The target was bis(5'-adenosyl)-triphosphatase.

Target sequence: MAAEQALRGVLQFGSHVIPRAQVFLLTPLSFAFTNRKPILPGHVLVATRRPVERFQDLSTEEVGDLFHCAHRVAPVISRIFGGTSLTISVQDGPDAGQTVKQVHVHIIPRRPGDFQRNDDIYHELEEHDSGVGSSEEGKFRSHKEMTDEAARLAVYFPDPH

Starting minibinder sequence: MRPNYFIIDIPDGIAIGYWNLLEKKWKFVVLPDEGPPDEEFEYEIEESDLSLEEIEELFREFVREYIERYFQ

Computed backbone of the complex, before any changes:
């Protein structure tokens, strides 16, 4: 696709590489990208561009940019994936389930009955950040699937912002 | 400044060579269009004094090896 060719490059998320084609919104200090292993359909991530591990180590400008980016992304995700509510969360530090050492915000569209209990999602988030323990129960999405979803979402965020 | 990544289209996806900021080393990976990343076909550069040109050549060798293994 022409959009995929125009979006060459990479960003980094912890020890992982994120092809630019999987990023659907890029701000001065943050980026929003599709998820390799979504907990629910429409589960996306917004990360700082700088590889800062802990929330407290973000600058004020980085905090503002990160959550302004998330604020722009959230209604689009809700509309496109049919969520009636959103879980928006940050795991800060290993005791909170952080396994990727770069500050990021989960945005997850929610629907009635998506889990038996509303708080069950936090157990899934712990496994999501670990990545390793759930590879056999949940399949990673391919580069093509993630790129296609990013292209659908990017329509709602015209370049350059 | 000098690029900190290389990307080559391959028949079933993309190959990426990049400077990992946290580990401070070059890494080469394949991201297929279908299925998960091929973790058995990854590479890290252990030498610290290679030029960017030498790293790019190693990346192209990495891509050639992948193509030869899967796309003869």
């Amino acid at each position: 696709m022409a959009a995929e060719q125009a979006l060459r490059g990479v960003l980094q998320f912890g020890s992982h590489v994120i092809p630019r084609a999987q990023v659907f919104l890029l701000t001065p200090l943050s980026f929003a990208f599709t998820n390799r292993k979504p907990i629910l359909p429409g589960h996306v991530l917004v990360a700082t561009r700088r590889p800062v591990e802990r929330f407290q180590d973000l600058s004020t400008e980085e905090v503002g940019d990160l959550f302004h980016c998330a604020h722009r992304v959230a209604p689009v995700i809700s509309r496109i994936f049919g969520g009636t509510s959103l879980t928006i969360s940050v795991q800060d530090g290993p005791d909170a389930g952080q396994t990727v050492k770069q500050v990021h915000v989960h945005i997850i569209p929610r629907r009635p009955g998506d889990f038996q209990r509303n708080d069950d999602i936090y157990h899934e988030l712990e496994e999501h950040d670990s990545g390793v323990g759930s590879s056999e129960e949940g399949k990673f999405r391919s580069h093509k699937e993630m790129t296609d979803e990013a292209a659908r979402l990017a329509v709602y965020f015209p370049d350059p912002h | 400044m000098r690029p900190n990544y290389f990307i080559i289209d391959i028949p079933d996806g993309i190959a990426i060579g990049y400077w990992n900021l946290l580990e401070k080393k070059w890494k080469f990976v394949v991201l297929p269009d279908e299925g998960p990343p091929d973790e058995e076909f990854e590479y890290e550069i252990e030498e610290s004094d290679l030029s960017l040109e030498e790293i790019e050549e190693l990346f192209r060798e990495f891509v050639r090896e992948y193509i030869e293994r899967y796309f003869q």

All structures and binding outcomes described here were predicted by a computational model, and none was measured in an experiment.

## Mutant 1: Y18R+L22A

The binder substitutions Y18R+L22A were predicted to diminish binding. In the starting design, Y18 on the second strand lay against target Q12 and V17 and hydrogen-bonded to the backbone of target S15, while loop residue L22 touched target G14 and P51. The mutant could not be placed reliably on the target. Trading a ring for a flexible, charged chain or shortening the leucine could each have cost packing. The starting design remained the incumbent, the best so far and the basis for the next mutant.

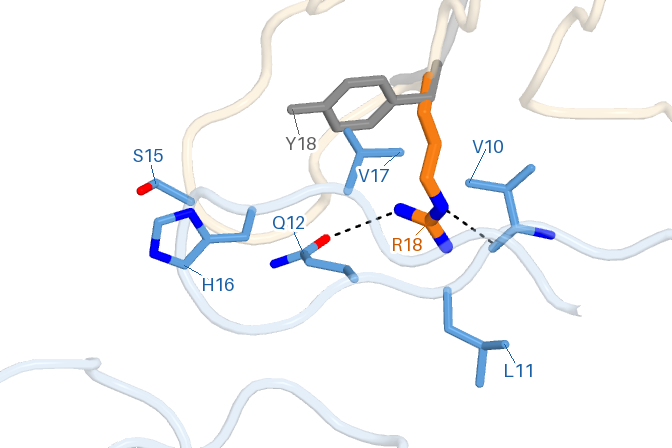
Y18R near target Q12, S15 and V17, with the old side chain in gray, the new one in orange and target residues in blue. Dashes in these pictures mark polar contacts in a single prediction; the text counts only contacts that most of the models share.

## Mutant 2: D9M

D9M was predicted to be neutral. On the binder's first strand, D9 had formed a salt bridge with target R8, whereas methionine rested against target L7. The new hydrophobic contact may have offset the lost charge pair, or the position may have contributed little. The incumbent kept D9.

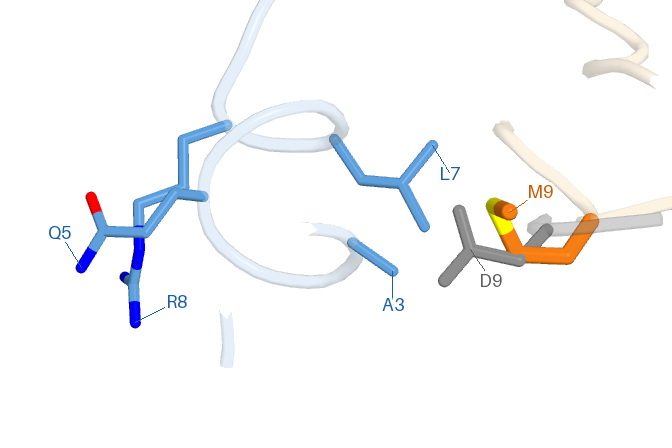
D9M beside target L7 and R8.

## Mutant 3: I14L

I14L came out level with the incumbent in the prediction. The second-strand isoleucine had touched target H143, and leucine reached target P19 as well. Elsewhere, binder N20 gained a hydrogen bond to the backbone of target S15, while binder P36 lost contact with target F140. Either hydrophobic isomer apparently suited the site, and I14 stayed.

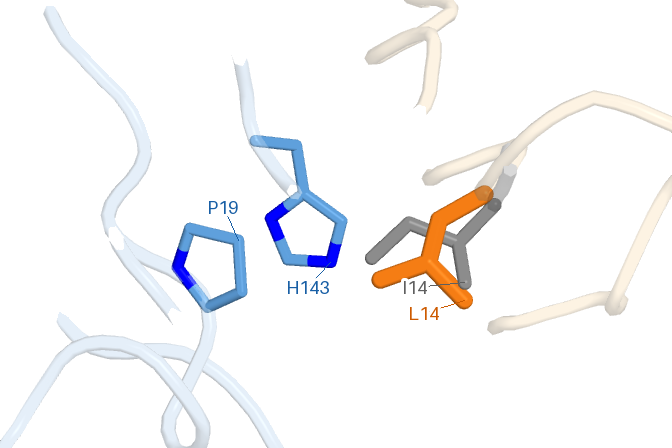
I14L with target P19 and H143.

## Mutant 4: Y18H+E23M

The calculation had no clear preference between Y18H+E23M and the incumbent. Histidine retained only the tyrosine's contact with target V17, and loop position 23 merely grazed target S15 with either side chain. Binder N20 and K27 gained hydrogen bonds to the target backbone at G14 and S15, respectively, while binder W19 and L21 each lost an interaction with target Q12. These changes seemed to balance, and neither substitution was kept.

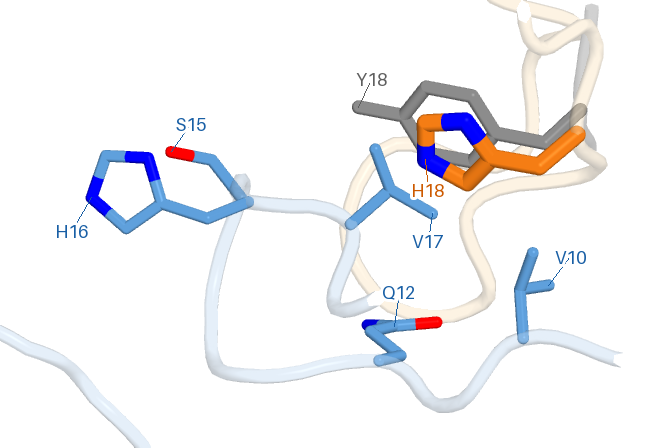
Y18H alongside target Q12, S15 and V17.

## Mutant 5: L31F

L31F was predicted to boost binding. Leucine on the binder's third strand had reached only target P19, but phenylalanine spanned target V17, P19 and H143. The larger, flat side chain probably covered this largely nonpolar patch more completely. Binder I16 gave up its own contact with target V17, and binder N20 gained a hydrogen bond to the backbone of target S15. This mutant became the incumbent.

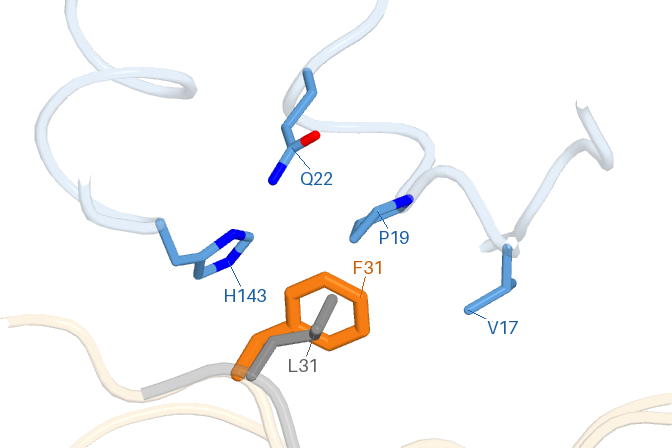
L31F among target V17, P19, Q22 and H143.

## Mutant 6: Y18F+I67V

Y18F+I67V left predicted binding about the same and was not adopted. Without the hydroxyl, binder residue 18 lost its hydrogen bond to target S15, but the ring lay against target H16 and V17. Binder N20 switched its hydrogen bonding from target S15 to Q12 and G14, while binder W19 and L21 each lost an interaction with target Q12. Helix position 67 had no lasting target contact before or after. The hydroxyl thus appeared dispensable when a ring remained.

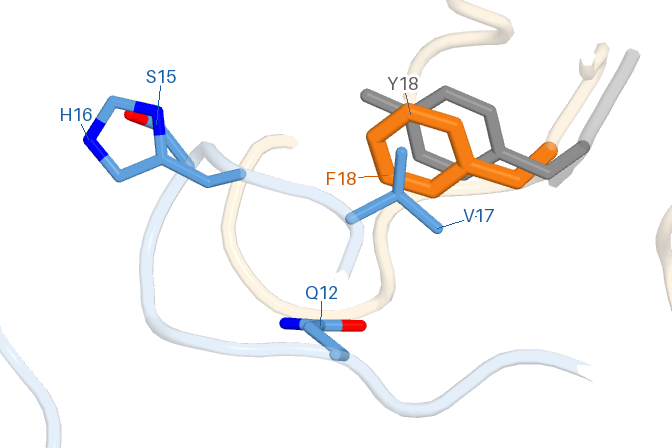
Y18F next to target Q12, S15, H16 and V17.

## Mutant 7: F31S

F31S was strongly disfavored by the calculation, which gave no dependable arrangement of the complex. A small, polar serine presumably could not replace the ring's coverage of target V17, P19 and H143. So large an effect from one substitution suggested that binder position 31 was an anchor, and F31 stayed.

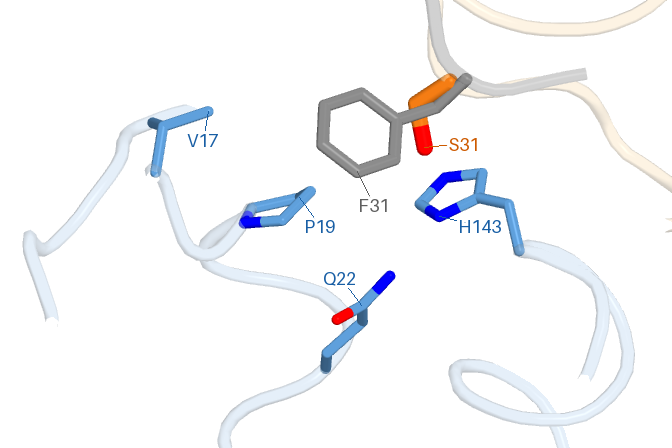
F31S laid onto the earlier design's pose, with target V17, P19 and H143.

## Mutant 8: F31W

F31W came out far behind the incumbent in the prediction. The binder's placement was uncertain, so no tryptophan contacts could be trusted. Its double ring may have been too bulky for the space that phenylalanine occupied among target V17, P19 and H143. Aromatic character alone did not seem sufficient.

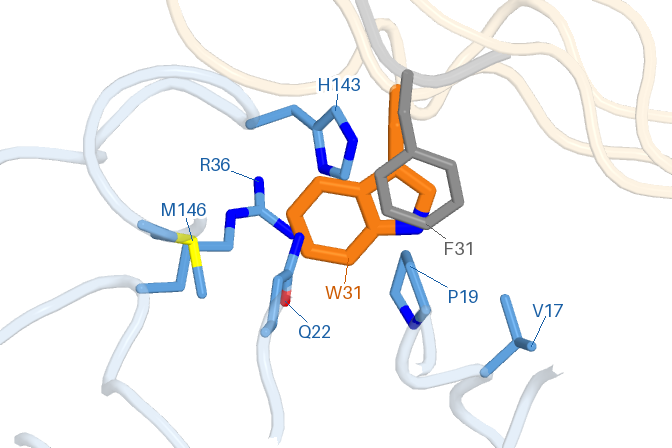
F31W with target V17, P19, H143 and M146.

## Mutant 9: I14Q

I14Q was predicted to be deleterious and was dropped. In the incumbent, I14 sat against target P19 and H143, sharing that patch with binder F31. Glutamine only brushed those two residues. Given the earlier tolerance of leucine, this suggested that the site preferred a hydrocarbon side chain to a polar amide.

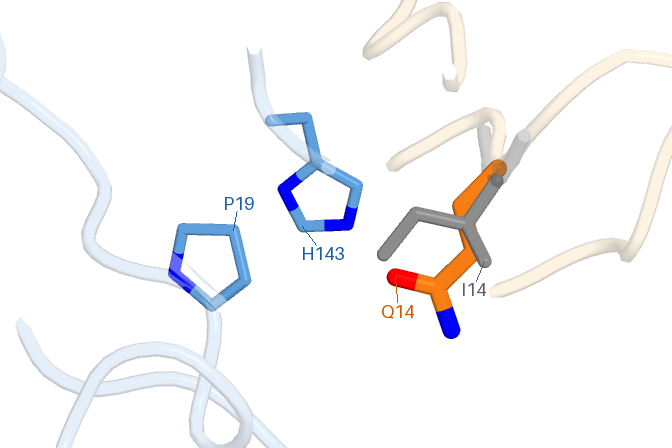
I14Q beside target P19 and H143.

## Mutant 10: Y18I+E23A

Y18I+E23A was predicted to diminish binding sharply, and no reliable docking emerged. Binder Y18 had engaged target Q12, S15 and V17, whereas binder E23 had scarcely reached target S15. Replacing the flat ring with a branched side chain was therefore the likelier cause, although the two substitutions were not separated. The incumbent stood.

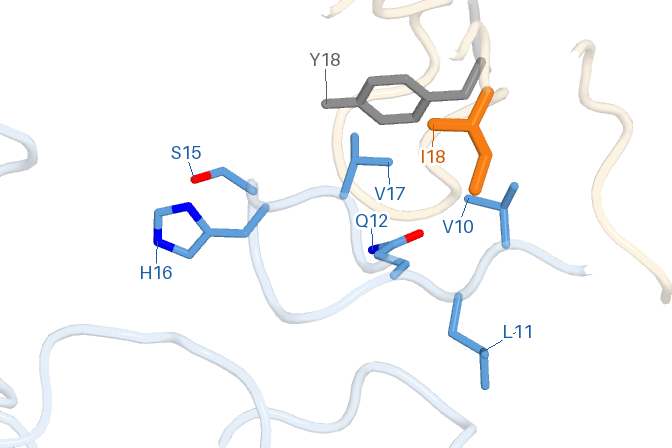
Y18I near target V10, Q12, S15 and V17.

## Mutant 11: N20Y+F31T

The calculation heavily disfavored N20Y+F31T and left the binding geometry unresolved. On the binder's second strand, N20 had hydrogen-bonded to the backbone of target S15, where tyrosine might have been too large. Threonine at binder position 31, like serine, offered little surface to cover target V17, P19 and H143. Either change could have been responsible, and both were discarded.

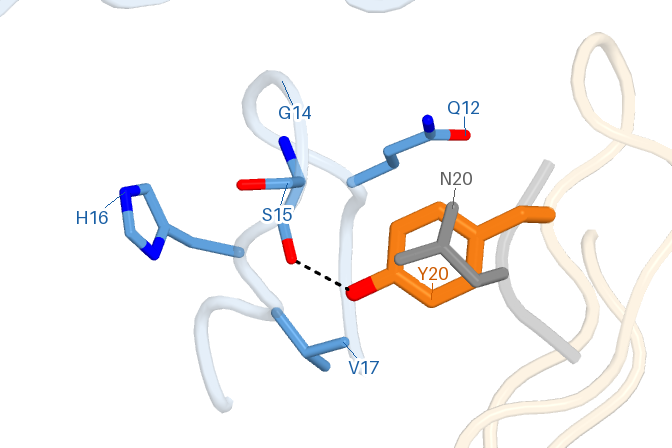
N20Y alongside target Q12, G14 and S15.

## Mutant 12: Y5I+Y18I

Y5I+Y18I was predicted to be highly deleterious, with no trustworthy pose. It removed both the first-strand ring that lay on target G9 and V10 and the second-strand ring beside target Q12 and V17. Every mutant lacking an aromatic residue at binder position 18 had now fared poorly, but each carried a second substitution, and the cost of Y5I itself was unknown. Both tyrosines stayed.

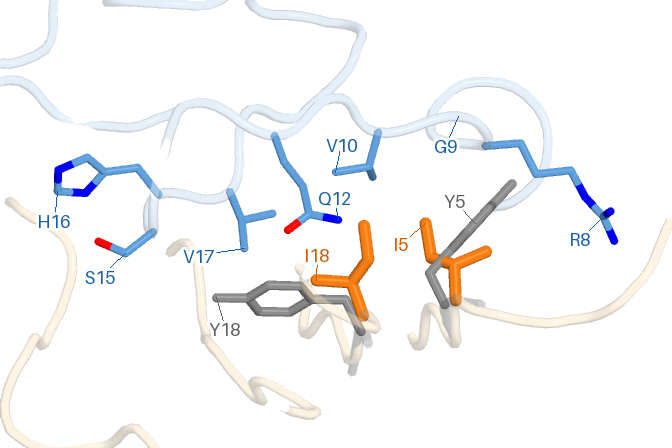
Y5I+Y18I with target G9, V10, Q12 and V17.

## Mutant 13: P3I+P37Q

P3I+P37Q came out ahead in the prediction. Near the binder's N-terminus, P3 had made no persistent contact, whereas isoleucine reached target V10. Loop residue P37 had leaned on target R36, which glutamine only skimmed. Binder M1 and I16 gained packing against target R50 and V17, respectively. Binder N20 exchanged its hydrogen bond to target S15 for one to target Q12, which lost its contacts with binder Y18 and W19.

The added hydrophobic contact at position 3 was a plausible contributor, though it was not isolated. Both substitutions entered the incumbent.

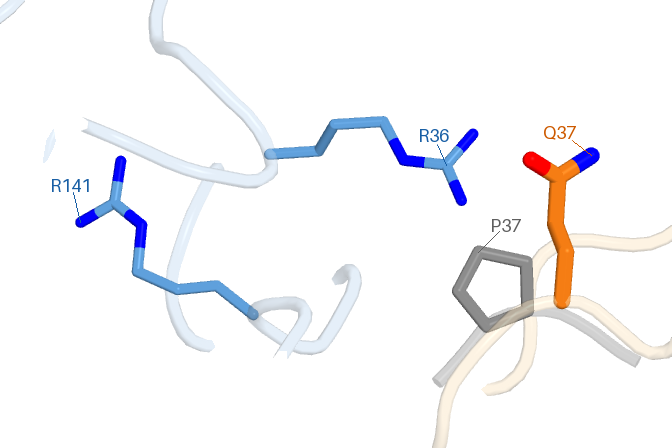
P37Q near target R36 and R141.

## Mutant 14: N20L+L22Y

N20L+L22Y fell far behind in the prediction and was set aside. Binder N20 had hydrogen-bonded to target Q12 and the backbone of target G14. Leucine touched target Q12 and S15, but its side chain could form no such bonds. Binder residue 22 shifted from target G14 and K101 to P51.

The changes spread through the binder: Y18 gained packing on target V10 and Q12 but lost its hydrogen bond to target S15, I3 left target V10, and L21 left target P51. Extra nonpolar contact apparently did not make up for the disturbed hydrogen bonds and fit.

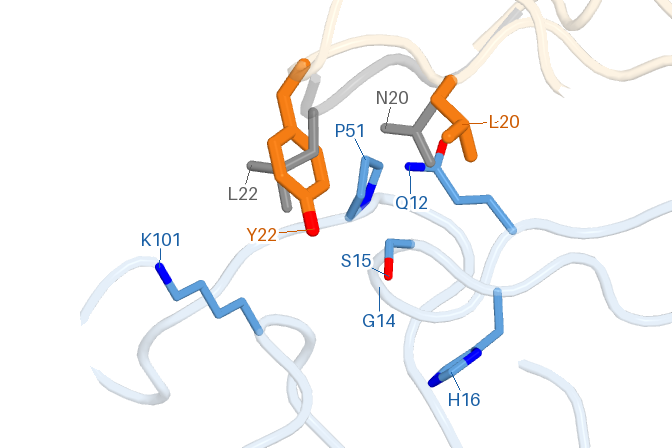
N20L+L22Y among target Q12, G14, S15, P51 and K101.

## Mutant 15: E34D+G35K

E34D+G35K was predicted to be beneficial and became the incumbent. Both loop positions were only marginally in contact before and after, with D34 ending near target S142 and K144, and K35 near target S142. Binder P36, however, gained packing against target F140. Replacing a flexible glycine may have steadied the loop, but the substituted residues' own contacts did not explain the gain.

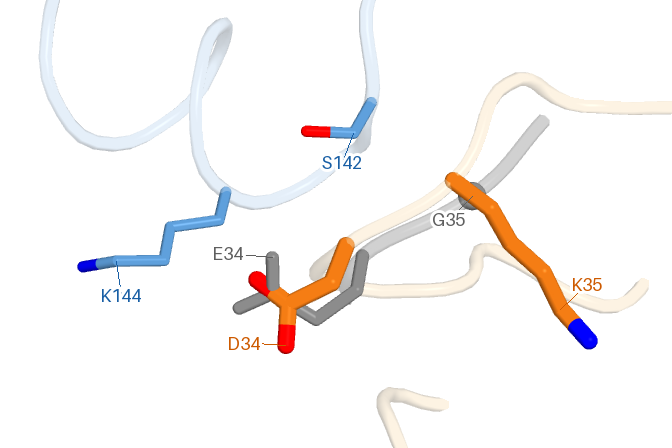
E34D+G35K beside target S142 and K144.

## Mutant 16: F31M+E39F

F31M+E39F was disfavored by the calculation. Methionine still reached target V17, P19 and H143, while binder loop position 39 went from no stable contact to a glancing one with target R36. A flexible chain may have filled the patch less well than a rigid ring, or the new phenylalanine may have been poorly accommodated. The contacts did not settle the matter, and the incumbent was unchanged.

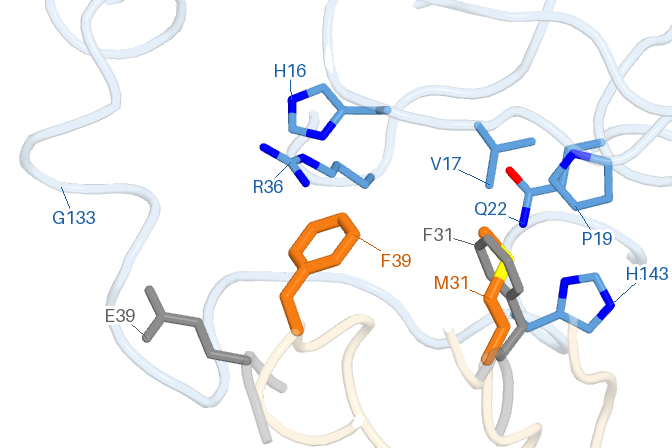
F31M+E39F with target V17, P19, R36 and H143.

## Mutant 17: I3L+D33Y

The calculation favored I3L+D33Y. Leucine kept the isoleucine's contacts with target V10, L11 and Q12. At binder loop position 33, tyrosine preserved the backbone hydrogen bonds to target S142 and K144, but packed against target H143 instead of K144. Binder P32 lost a backbone hydrogen bond with target H143, and binder E39 gained a salt bridge with target R36.

Ring packing and the new charge pair could both have helped, although a contribution from I3L could not be excluded. Both substitutions were carried forward.

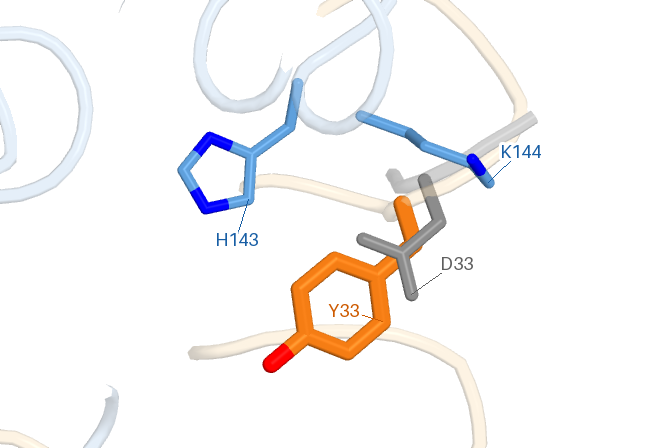
D33Y next to target H143 and K144.

## Mutant 18: E39P

E39P was predicted to diminish binding. The binder's glutamate had paired with target R36, whereas proline made no sustained target contact. Loss of the salt bridge was the simplest explanation, though proline could also have constrained the loop unfavorably. The incumbent retained E39.

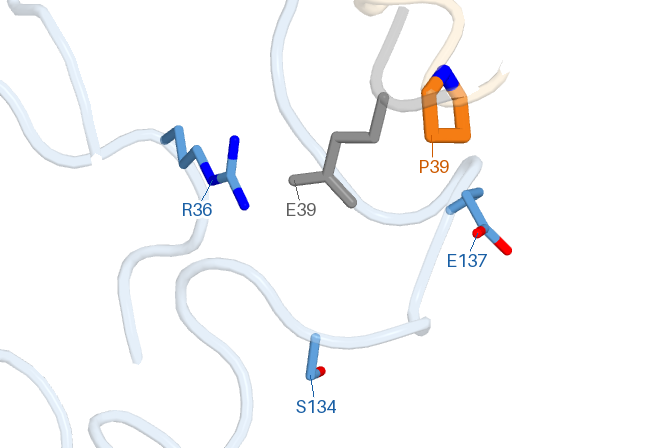
E39P near target R36, S134 and E137.

## The final design and the target's preferences

The best design overall was mutant 17, which carried P3L+L31F+D33Y+E34D+G35K+P37Q relative to the start. It came out far ahead of the starting design in the prediction, and its interface was modelled with confidence.

Final sequence: MRLNYFIIDIPDGIAIGYWNLLEKKWKFVVFPYDKPQDEEFEYEIEESDLSLEEIEELFREFVREYIERYFQ

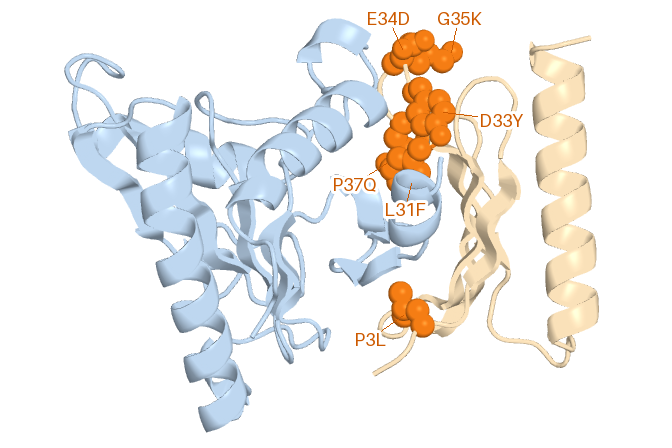
The final complex, with the target in pale blue, the binder in pale orange and side chains that differ from the start as orange spheres.

The predictions favored closely fitted hydrophobic cover for target V17, P19 and H143. Phenylalanine was the best residue tried at binder position 31, supported by isoleucine or leucine at 14 and by I16, which was never varied. Along target residues 9 to 17, they favored an aromatic ring at binder position 18, a hydrogen-bonding asparagine at 20 and an aliphatic residue at 3, with Y5 and L22 retained, although this evidence came from paired substitutions. In the binder loop after the third strand, the favored combination held Y33 against target H143, D34 and K35 at the margin, and an acidic residue at 39 facing target R36.

The predictions argued against serine or tryptophan at binder position 31, glutamine at 14 and proline at 39. Less directly, they also argued against removing the ring at 18 or replacing the asparagine at 20 with a bulky hydrophobic side chain.